# Editing a helical minibinder against a MucB/RseB domain

The surface this binder covers is a stretch of β-strands and neighbouring loops, where charged side chains lie among aromatic and small nonpolar ones. It belongs to a MucB/RseB N-terminal domain-containing protein from Verrucomicrobiota.

Target sequence: MKAHTTKTPHAEARSQRSPAHFVFILLTTATAALADNSVRLRVAVKGEHNDPRGSVQEVHRRWLEVSATAFHLERPEKVRIEWTLFGDDLTAKKVVKQASGVDTVELAQGQVATSKTKPATFTYTPRHSVRTGSGRRARFKTVEATGIRYHGWAVRAFIGDQLAGEAYSIESIKKLVDGSK

Starting binder: QPAPLSPSERERQQRRQQLREQLMQQYQRLEQQLNRELEQQLEQEEELYRRQRQGGGGDGEEQERAEQELRQRQARIEQLEAQIQQLHQQLLAL

Structure prediction before any mutation:
């Protein structure tokens, strides 16, 4: 006896018993609650420096602080958060996946669940001039930029196998992610 | 088969759904704006760090202006966060 009561939108649900044979086809719309973007994502990129002394080289540590929220969950869900940090490879002149990972949070309706990704390191040397020769014969040579510079991020949230939310730092990264499927 | 909603119940449900969709769209717009402000804040902090590292401490007026701009961005971020929190509460009430 039991099964499903009390949760209806209206006050009379508890006493609806009929003696006739009665077939319920219950189309619960739980799938509508898992529609695209049912999980909202706020993503903050954080960073710090670890530049070597006496060098033009820049060493940056970057990570994401990801906050997830959902407004239409019937029960707490485990949310798998897949994140990627992209870099510009200044030598190859292309965007690369510098780091990626998976974090899990438990999310209940109306609560904000937060996770912090493992830091990734971006090391690059900007375009600069170097001195060649010594004394009165010193000259300056331009050295082009090299290394991998922070470019952006992508974050996707899953409940089970269902994509439930996604966020991107810039539109071109969304196109890159959609194109590589 | 469950009984269909009455016309007035259906009408109220439709109005609530329309409001929820409008609030969710505004929520998404503010999220996107906040994400852009946070990215720009990181870039500003990087630029200030770079100026200080390169011995730019002699130009007090330019540095003061840059610090004021960073404070103004921080204030906009806080305002966006408050607006998002308000929409969050409105959406929970629906």
């Amino acid at each position: 006896m039991k099964a499903h009561t009390t949760k209806t939108p209206h006050a009379e649900a508890r006493s609806q018993r009929s003696p006739a044979h009665f077939v319920f086809i219950l189309l619960t719309t739980a799938t509508a609650a898992l529609a695209d973007n049912s999980v909202r994502l706020r993503v903050a990129v954080k960073g710090e420096h670890n530049d070597p002394r006496g060098s033009v080289q820049e060493v940056h540590r970057r990570w994401l602080e990801v906050s997830a929220t959902a407004f239409h969950l019937e029960r707490p869900e485990k949310v798998r958060i897949e994140w990627t940090l992209f870099g510009d490879d200044l030598t190859a002149k292309k965007v690369v996946k510098q780091a990626s990972g998976v974090d899990t949070v438990e999310l209940a309706q109306g609560q904000v669940a937060t996770s912090k990704t493992k830091p990734a390191t971006f090391t690059y040397t900007p375009r600069h001039s170097v001195r060649t020769g010594s004394g009165r014969r010193a000259r300056f040579k331009t050295v082009e930029a090299t290394g991998i510079r922070y470019h952006g991020w992508a974050v996707r949230a899953f409940i089970g196998d269902q994509l439930a939310g996604e966020a991107y730092s810039i539109e071109s990264i969304k196109k890159l992610v959609d194109g590589s499927k | 088969q469950p009984a269909p909603l009455s016309p007035s119940e259906r009408e109220r449900q439709q109005r609530r759904q329309q409001l929820r969709e409008q609030l969710m769209q505004q929520y998404q717009r503010l999220e996107q704006q906040l994400n852009r402000e946070l990215e720009q804040q990181l870039e500003q902090e990087e630029e200030l760090y770079r100026r200080q590292r390169q011995g730019g401490g002699g130009d007090g007026e330019e540095q003061e202006r840059a610090e004021q701009e960073l404070r103004q961005r921080q204030a906009r971020i806080e305002q966006l966060e408050a607006q998002i929190q308000q929409l969050h509460q409105q959406l929970l009430a629906l």

The 94-residue binder lays its first helix along the strands, while the end of its second helix meets the target around Phe71 and Gly110. All structures and binding outcomes here are predicted by computer, and none is measured. Each round edits the current lead, initially the starting binder, and is compared with it.

## Round 1: E46D

What happens when binder Glu46, in the first helix, is shortened to aspartate?

Result: The modelled interface is about as good as before. Aspartate keeps the negative charge, the salt bridge to target Arg62 and the hydrogen bond to target His49, so the shorter reach appears sufficient. The edit is not kept.

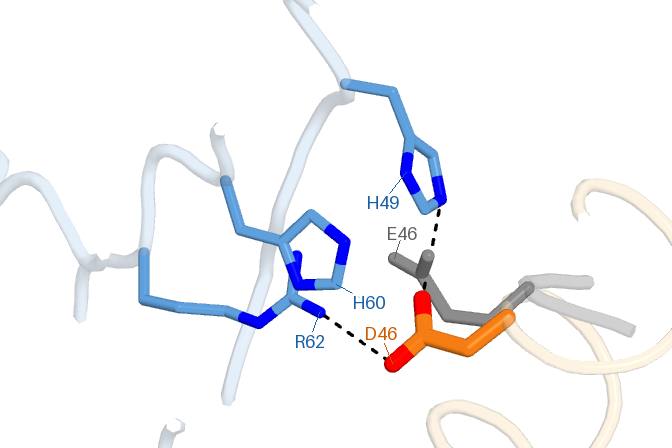
E46D beside target His49, His60 and Arg62, with the old side chain gray, the new one orange and target residues blue. Throughout, dashed lines are the polar contacts of just the one model drawn; the discussion ignores those that don't recur across predictions.

## Round 2: L38H

How does histidine fare in place of binder Leu38, midway along the first helix?

Result: The design is more likely to bind, by the model, and becomes the current lead. Both side chains rest against target Ala44, so that contact alone does not explain the gain. Nearby, binder Glu31, Asn35 and Glu39 add contacts with target Arg40, Trp153 and Tyr150, respectively, suggesting that the helix settles more snugly.

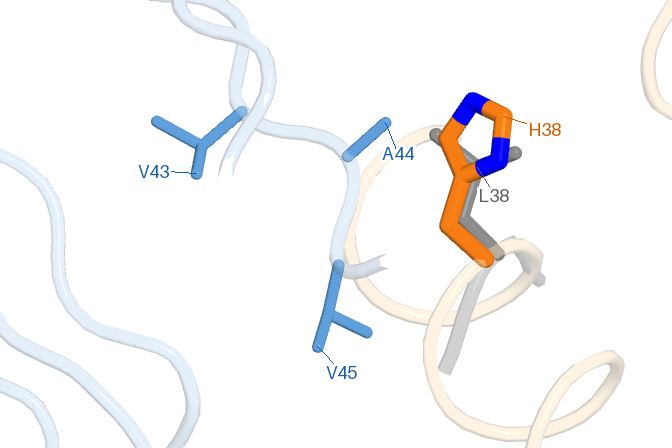
L38H with target Val43, Ala44 and Val45.

## Round 3: R20E

Does reversing the charge of binder Arg20, early in the first helix, matter?

Result: Predicted binding hardly moves, and the lead stays. Glutamate touches and hydrogen-bonds to target His72 just as arginine does. Histidine can donate or accept a hydrogen bond, which may explain this tolerance.

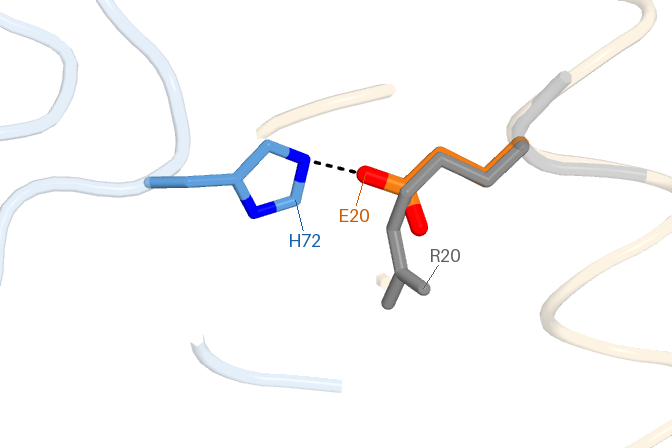
R20E next to target His72.

## Round 4: R53K and L91I

What if binder Arg53 in the first helix becomes lysine, and Leu91 in the second becomes isoleucine?

Result: The pair is expected neither to help nor to hurt, and is dropped. Lysine retains the salt bridge to target Asp51 but loses arginine's hydrogen bonds to the target backbone at Pro52, Ser55 and Gln57. Isoleucine, like leucine, offers a nonpolar surface to target Phe71.

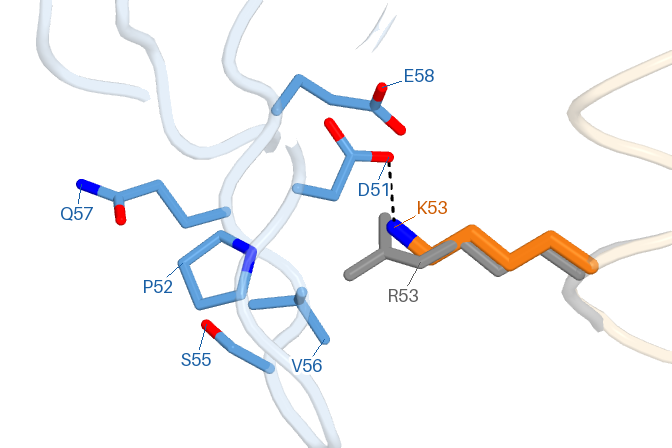
R53K with target Asp51, Pro52, Ser55, Val56, Gln57 and Glu58.

## Round 5: R20E and Y27F

What comes of pairing glutamate at binder position 20 with removal of the Tyr27 hydroxyl?

Result: The modelled interface holds level, so the lead is unchanged. Phenylalanine lies against target Arg40 and Phe71 as tyrosine does, implying that the ring supplies the contact. Binder Glu20 again hydrogen-bonds to target His72.

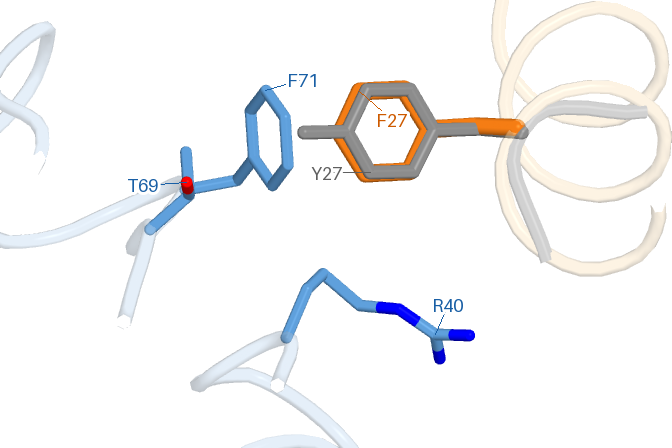
Y27F among target Arg40, Thr69 and Phe71.

## Round 6: Q28H and E39D

How does the first helix respond to histidine for Gln28 and aspartate for Glu39?

Result: Binding is about equally likely, by the model, and neither edit is kept. Binder His28 adds a hydrogen bond to target Arg40. The shorter Asp39 still hydrogen-bonds to target Trp153 but no longer reaches Tyr150. Gain and loss may offset each other, or both may be minor.

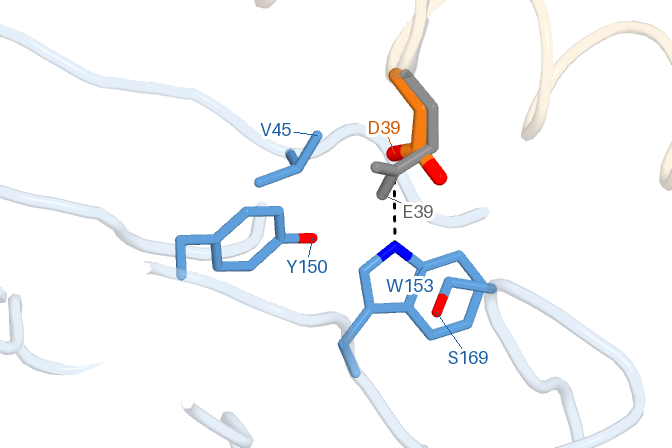
E39D with target Val45, Tyr150, Trp153 and Ser169.

## Round 7: P2L

What does leucine do in place of Pro2, in the binder's opening loop?

Result: No real change in binding is predicted, and proline stays. Neither residue makes lasting contact with the target, which fits the outcome.

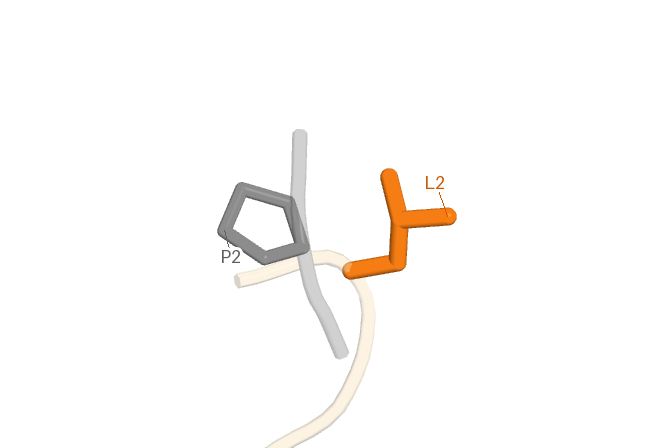
P2L, with the old binder laid onto the new pose and no target residue close enough to draw.

## Round 8: R20Q and R50K

What follows when binder Arg20 becomes glutamine and Arg50, farther along the same helix, becomes lysine?

Result: The modelled interface comes out much the same, leaving the lead in place. Glutamine preserves the hydrogen bond to target His72. Lysine forms a salt bridge with target Glu58, which arginine only grazes. However, binder Tyr49 loses hold of target Asp51, and binder Arg53 of the target's Ser55 backbone, possibly cancelling any benefit.

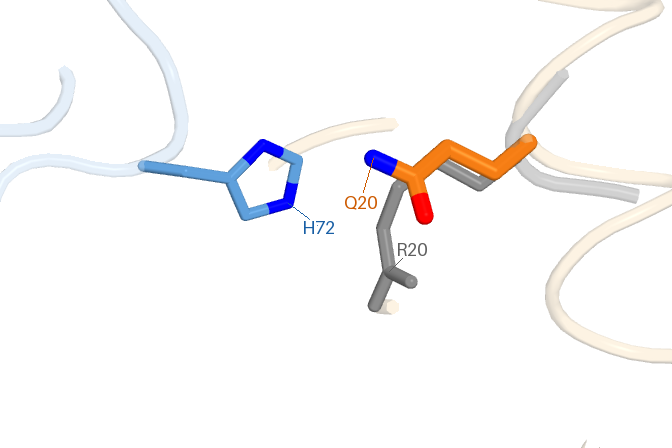
R20Q beside target His72.

## Round 9: E46D and R53K

What happens when binder Asp46 and Lys53 are introduced together?

Result: The modelled interface improves, and both edits join His38 in the current lead. Aspartate keeps the salt bridge to target Arg62 and makes a hydrogen bond to target His49 that Glu46 lacks in the previous lead. Lysine pairs with target Asp51 and this time hydrogen-bonds to the target backbone at Ser55 and Gln57, though not Pro52. Each edit appeared earlier in a design that made no headway, so the benefit may depend on their combination or setting.

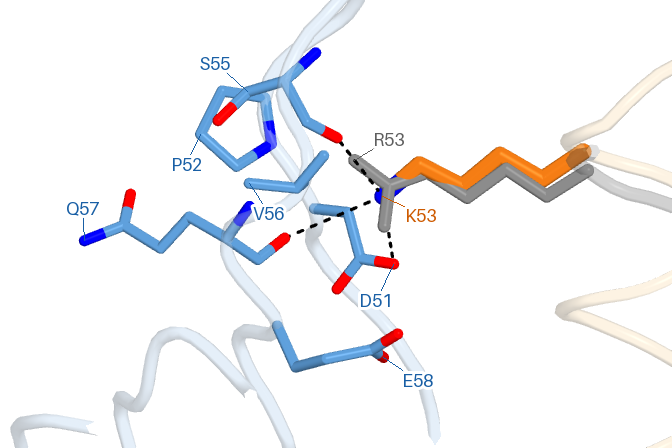
R53K with target Asp51, Pro52 and the stretch from Ser55 to Glu58.

## Round 10: E39Y and K53T

How do tyrosine for binder Glu39 and threonine for binder Lys53 affect the fit?

Result: The design is far less likely to bind, by the model, and is discarded. Tyrosine gives up glutamate's hydrogen bonds to target Tyr150 and Trp153, reaching instead to target Ser169, Ile170 and the His151 backbone. Threonine, short and uncharged, loses the bridge to target Asp51 and the loop hydrogen bonds. Binder Asn35 also lets go of the target's Val43 backbone. Polar anchors at separate sites disappear together, a plausible cause, but the blame cannot be divided between the edits.

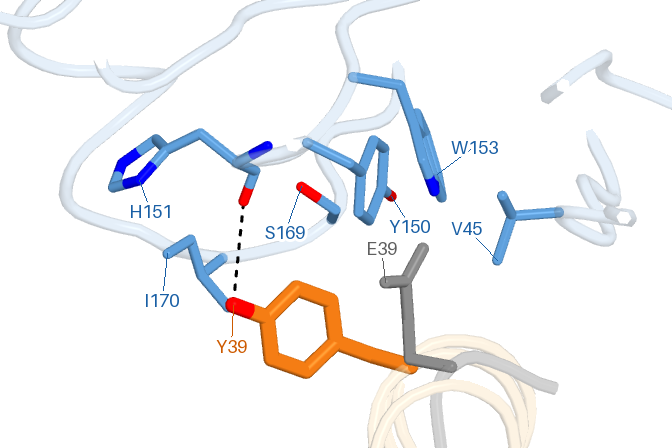
E39Y among target Val45, Tyr150, His151, Trp153, Ser169 and Ile170.

## Round 11: R50Q and I84Q

What does glutamine bring at binder Arg50 and at Ile84 in the second helix?

Result: The expected effect is negligible, and the lead stands. Gln50 hydrogen-bonds to target Glu58, while Gln84 replaces isoleucine's nonpolar contact with target Arg42 by a hydrogen bond. Such bonds may earn little because these polar groups can also bond with water.

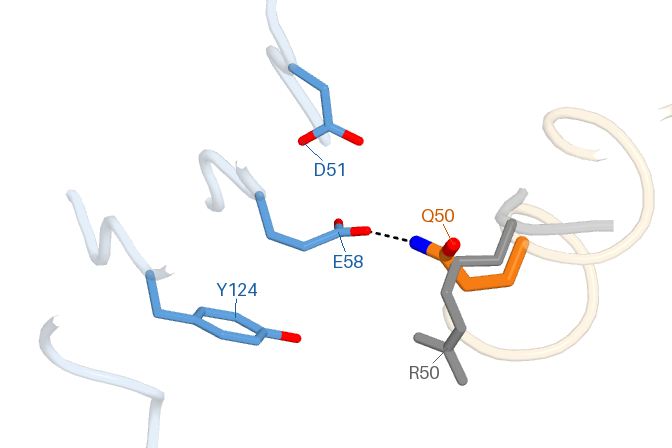
R50Q near target Asp51, Glu58 and Tyr124.

## Round 12: N35Q

What if binder Asn35, in the first helix, grows by one carbon?

Result: Predicted binding stays roughly even, and asparagine remains. Glutamine still touches target Trp153, but its hydrogen bond goes to the target backbone at Tyr168 instead of Val43. This looks like an even trade, although binder Met24 and Glu39 shed some contact.

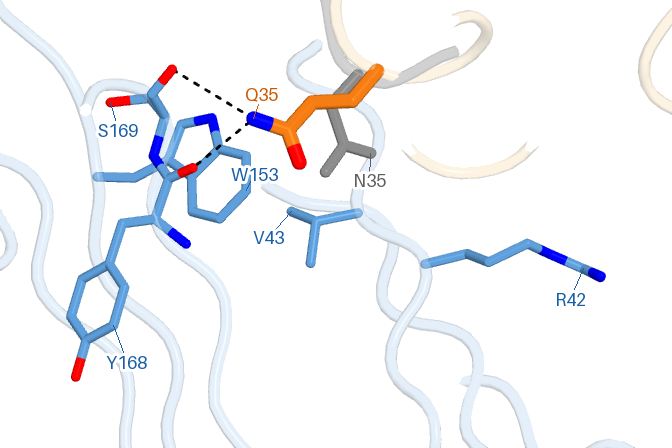
N35Q with target Arg42, Val43, Trp153, Tyr168 and Ser169.

## Round 13: L34M

How does the more flexible methionine compare with binder Leu34?

Result: The modelled interface is essentially unaffected, so leucine is retained. Both side chains merely brush target Arg42 from the first helix, presumably leaving little to gain or lose.

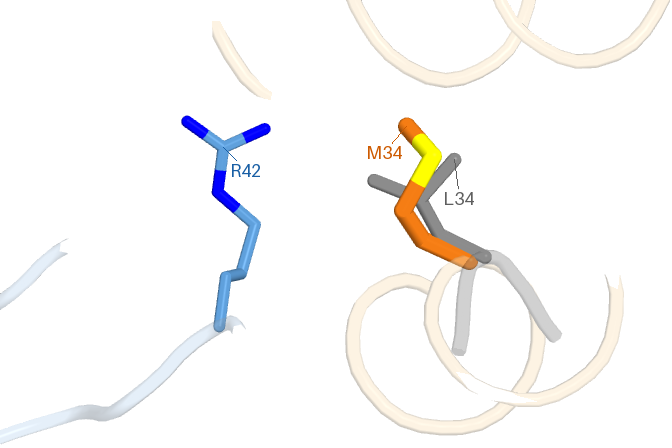
L34M beside target Arg42.

## Round 14: R20Y and E31M

What comes of tyrosine for binder Arg20 and methionine for binder Glu31?

Result: The model finds binding about as likely as before, and the pair is set aside. Tyrosine touches target Phe71 and hydrogen-bonds to target His72. Methionine surrenders the salt bridge to target Arg40 but lies along Arg40, Leu41 and Arg42, hinting that the charge is dispensable. Elsewhere, binder Leu34 and Asn35 gain contacts while Gln28, Ile84 and His88 lose some.

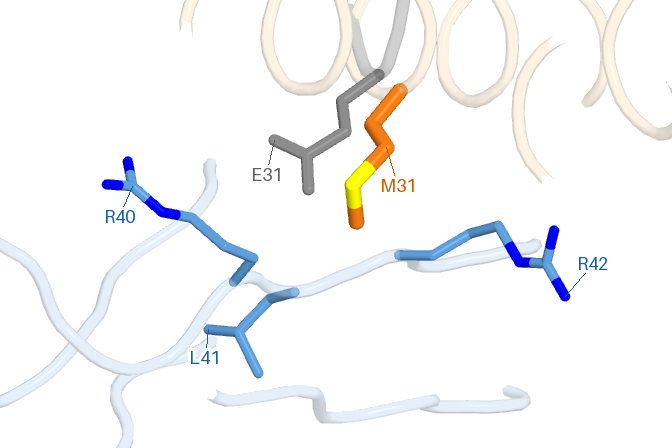
E31M along target Arg40, Leu41 and Arg42.

## Round 15: M24L and E31I

What happens with leucine for binder Met24 and isoleucine for binder Glu31?

Result: Together they are expected to help, and this design becomes the current lead. Leucine keeps contact with target Phe71 but leaves target Arg40. Isoleucine forfeits the salt bridge and sits against target Arg40 and Arg42, whose carbon stems can suit a nonpolar neighbour. Binder Gln28 now hydrogen-bonds to target Arg40, and binder Arg20 to the target's Phe71 backbone. Since methionine at 31 accompanied no gain, removing the charge is probably not the whole explanation, and neither edit can be credited alone.

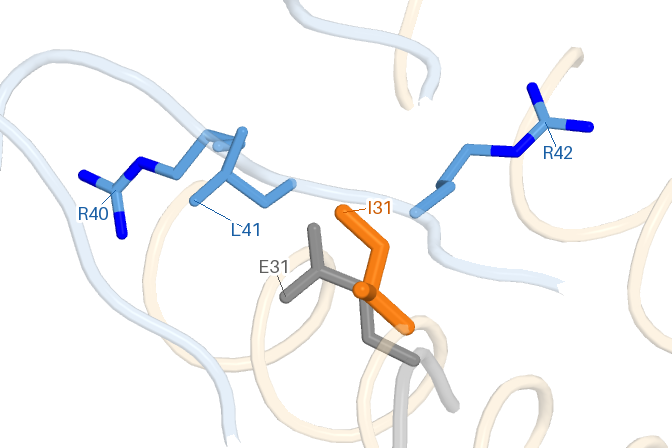
E31I along target Arg40, Leu41 and Arg42.

## Round 16: R15A and R73T

What if binder Arg15 in the first helix becomes alanine, and Arg73 in the second becomes threonine?

Result: Predicted binding is little changed, and the edits are left out. Neither position steadily touches the target, before or after. The binder shifts on the target, for reasons the contacts do not reveal.

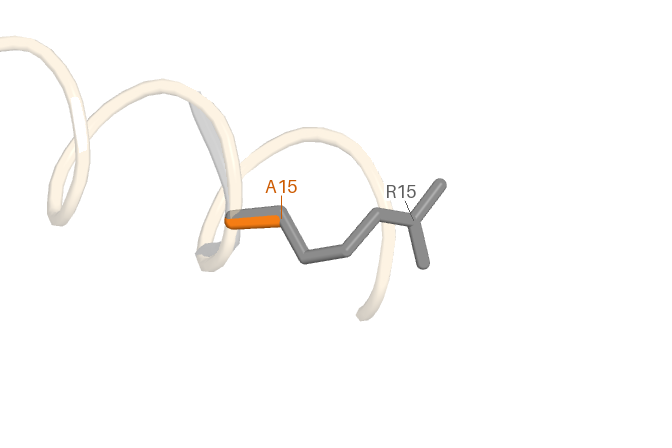
R15A, with the old binder laid onto the new pose and no target residue near enough to show.

## What this target wants from a binder

The best design is the lead from round 15, carrying M24L, E31I, L38H, E46D and R53K. By the model, it is far more likely to bind than the starting binder, and its interface is predicted with confidence.

Final binder: QPAPLSPSERERQQRRQQLREQLLQQYQRLIQQLNREHEQQLEQEDELYRRQKQGGGGDGEEQERAEQELRQRQARIEQLEAQIQQLHQQLLAL

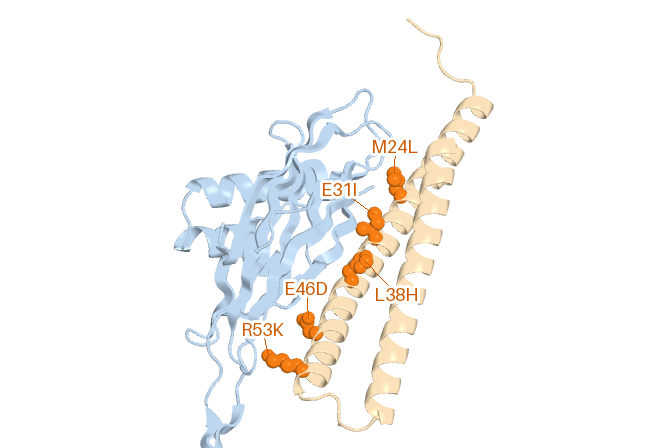
The whole final complex, with the target pale blue, the binder pale orange and side chains that differ from the start as orange spheres.

The predictions favor nonpolar cover for target Phe71, supplied by binder Leu24, Leu91, Leu92 and an aromatic ring at 27, alongside His88. Along the strands, they favor binder Ile31, introduced with Leu24, against target Arg40 and Arg42, and histidine at 38 over target Ala44. Binder Leu42, never varied, covers target Val45.

The polar anchors in the favored design are an amide at binder position 35, an acid at 39 facing target Trp153 and Tyr150, Asp46 facing target His49 and Arg62, and Lys53 beside Tyr49 facing target Asp51. Binder positions 20 and 50 appear tolerant, and extra hydrogen bonds or salt bridges do not reliably improve the prediction. The clearest thing to avoid is replacing the acid at 39 with a bulky ring while also removing the long, positive side chain at 53.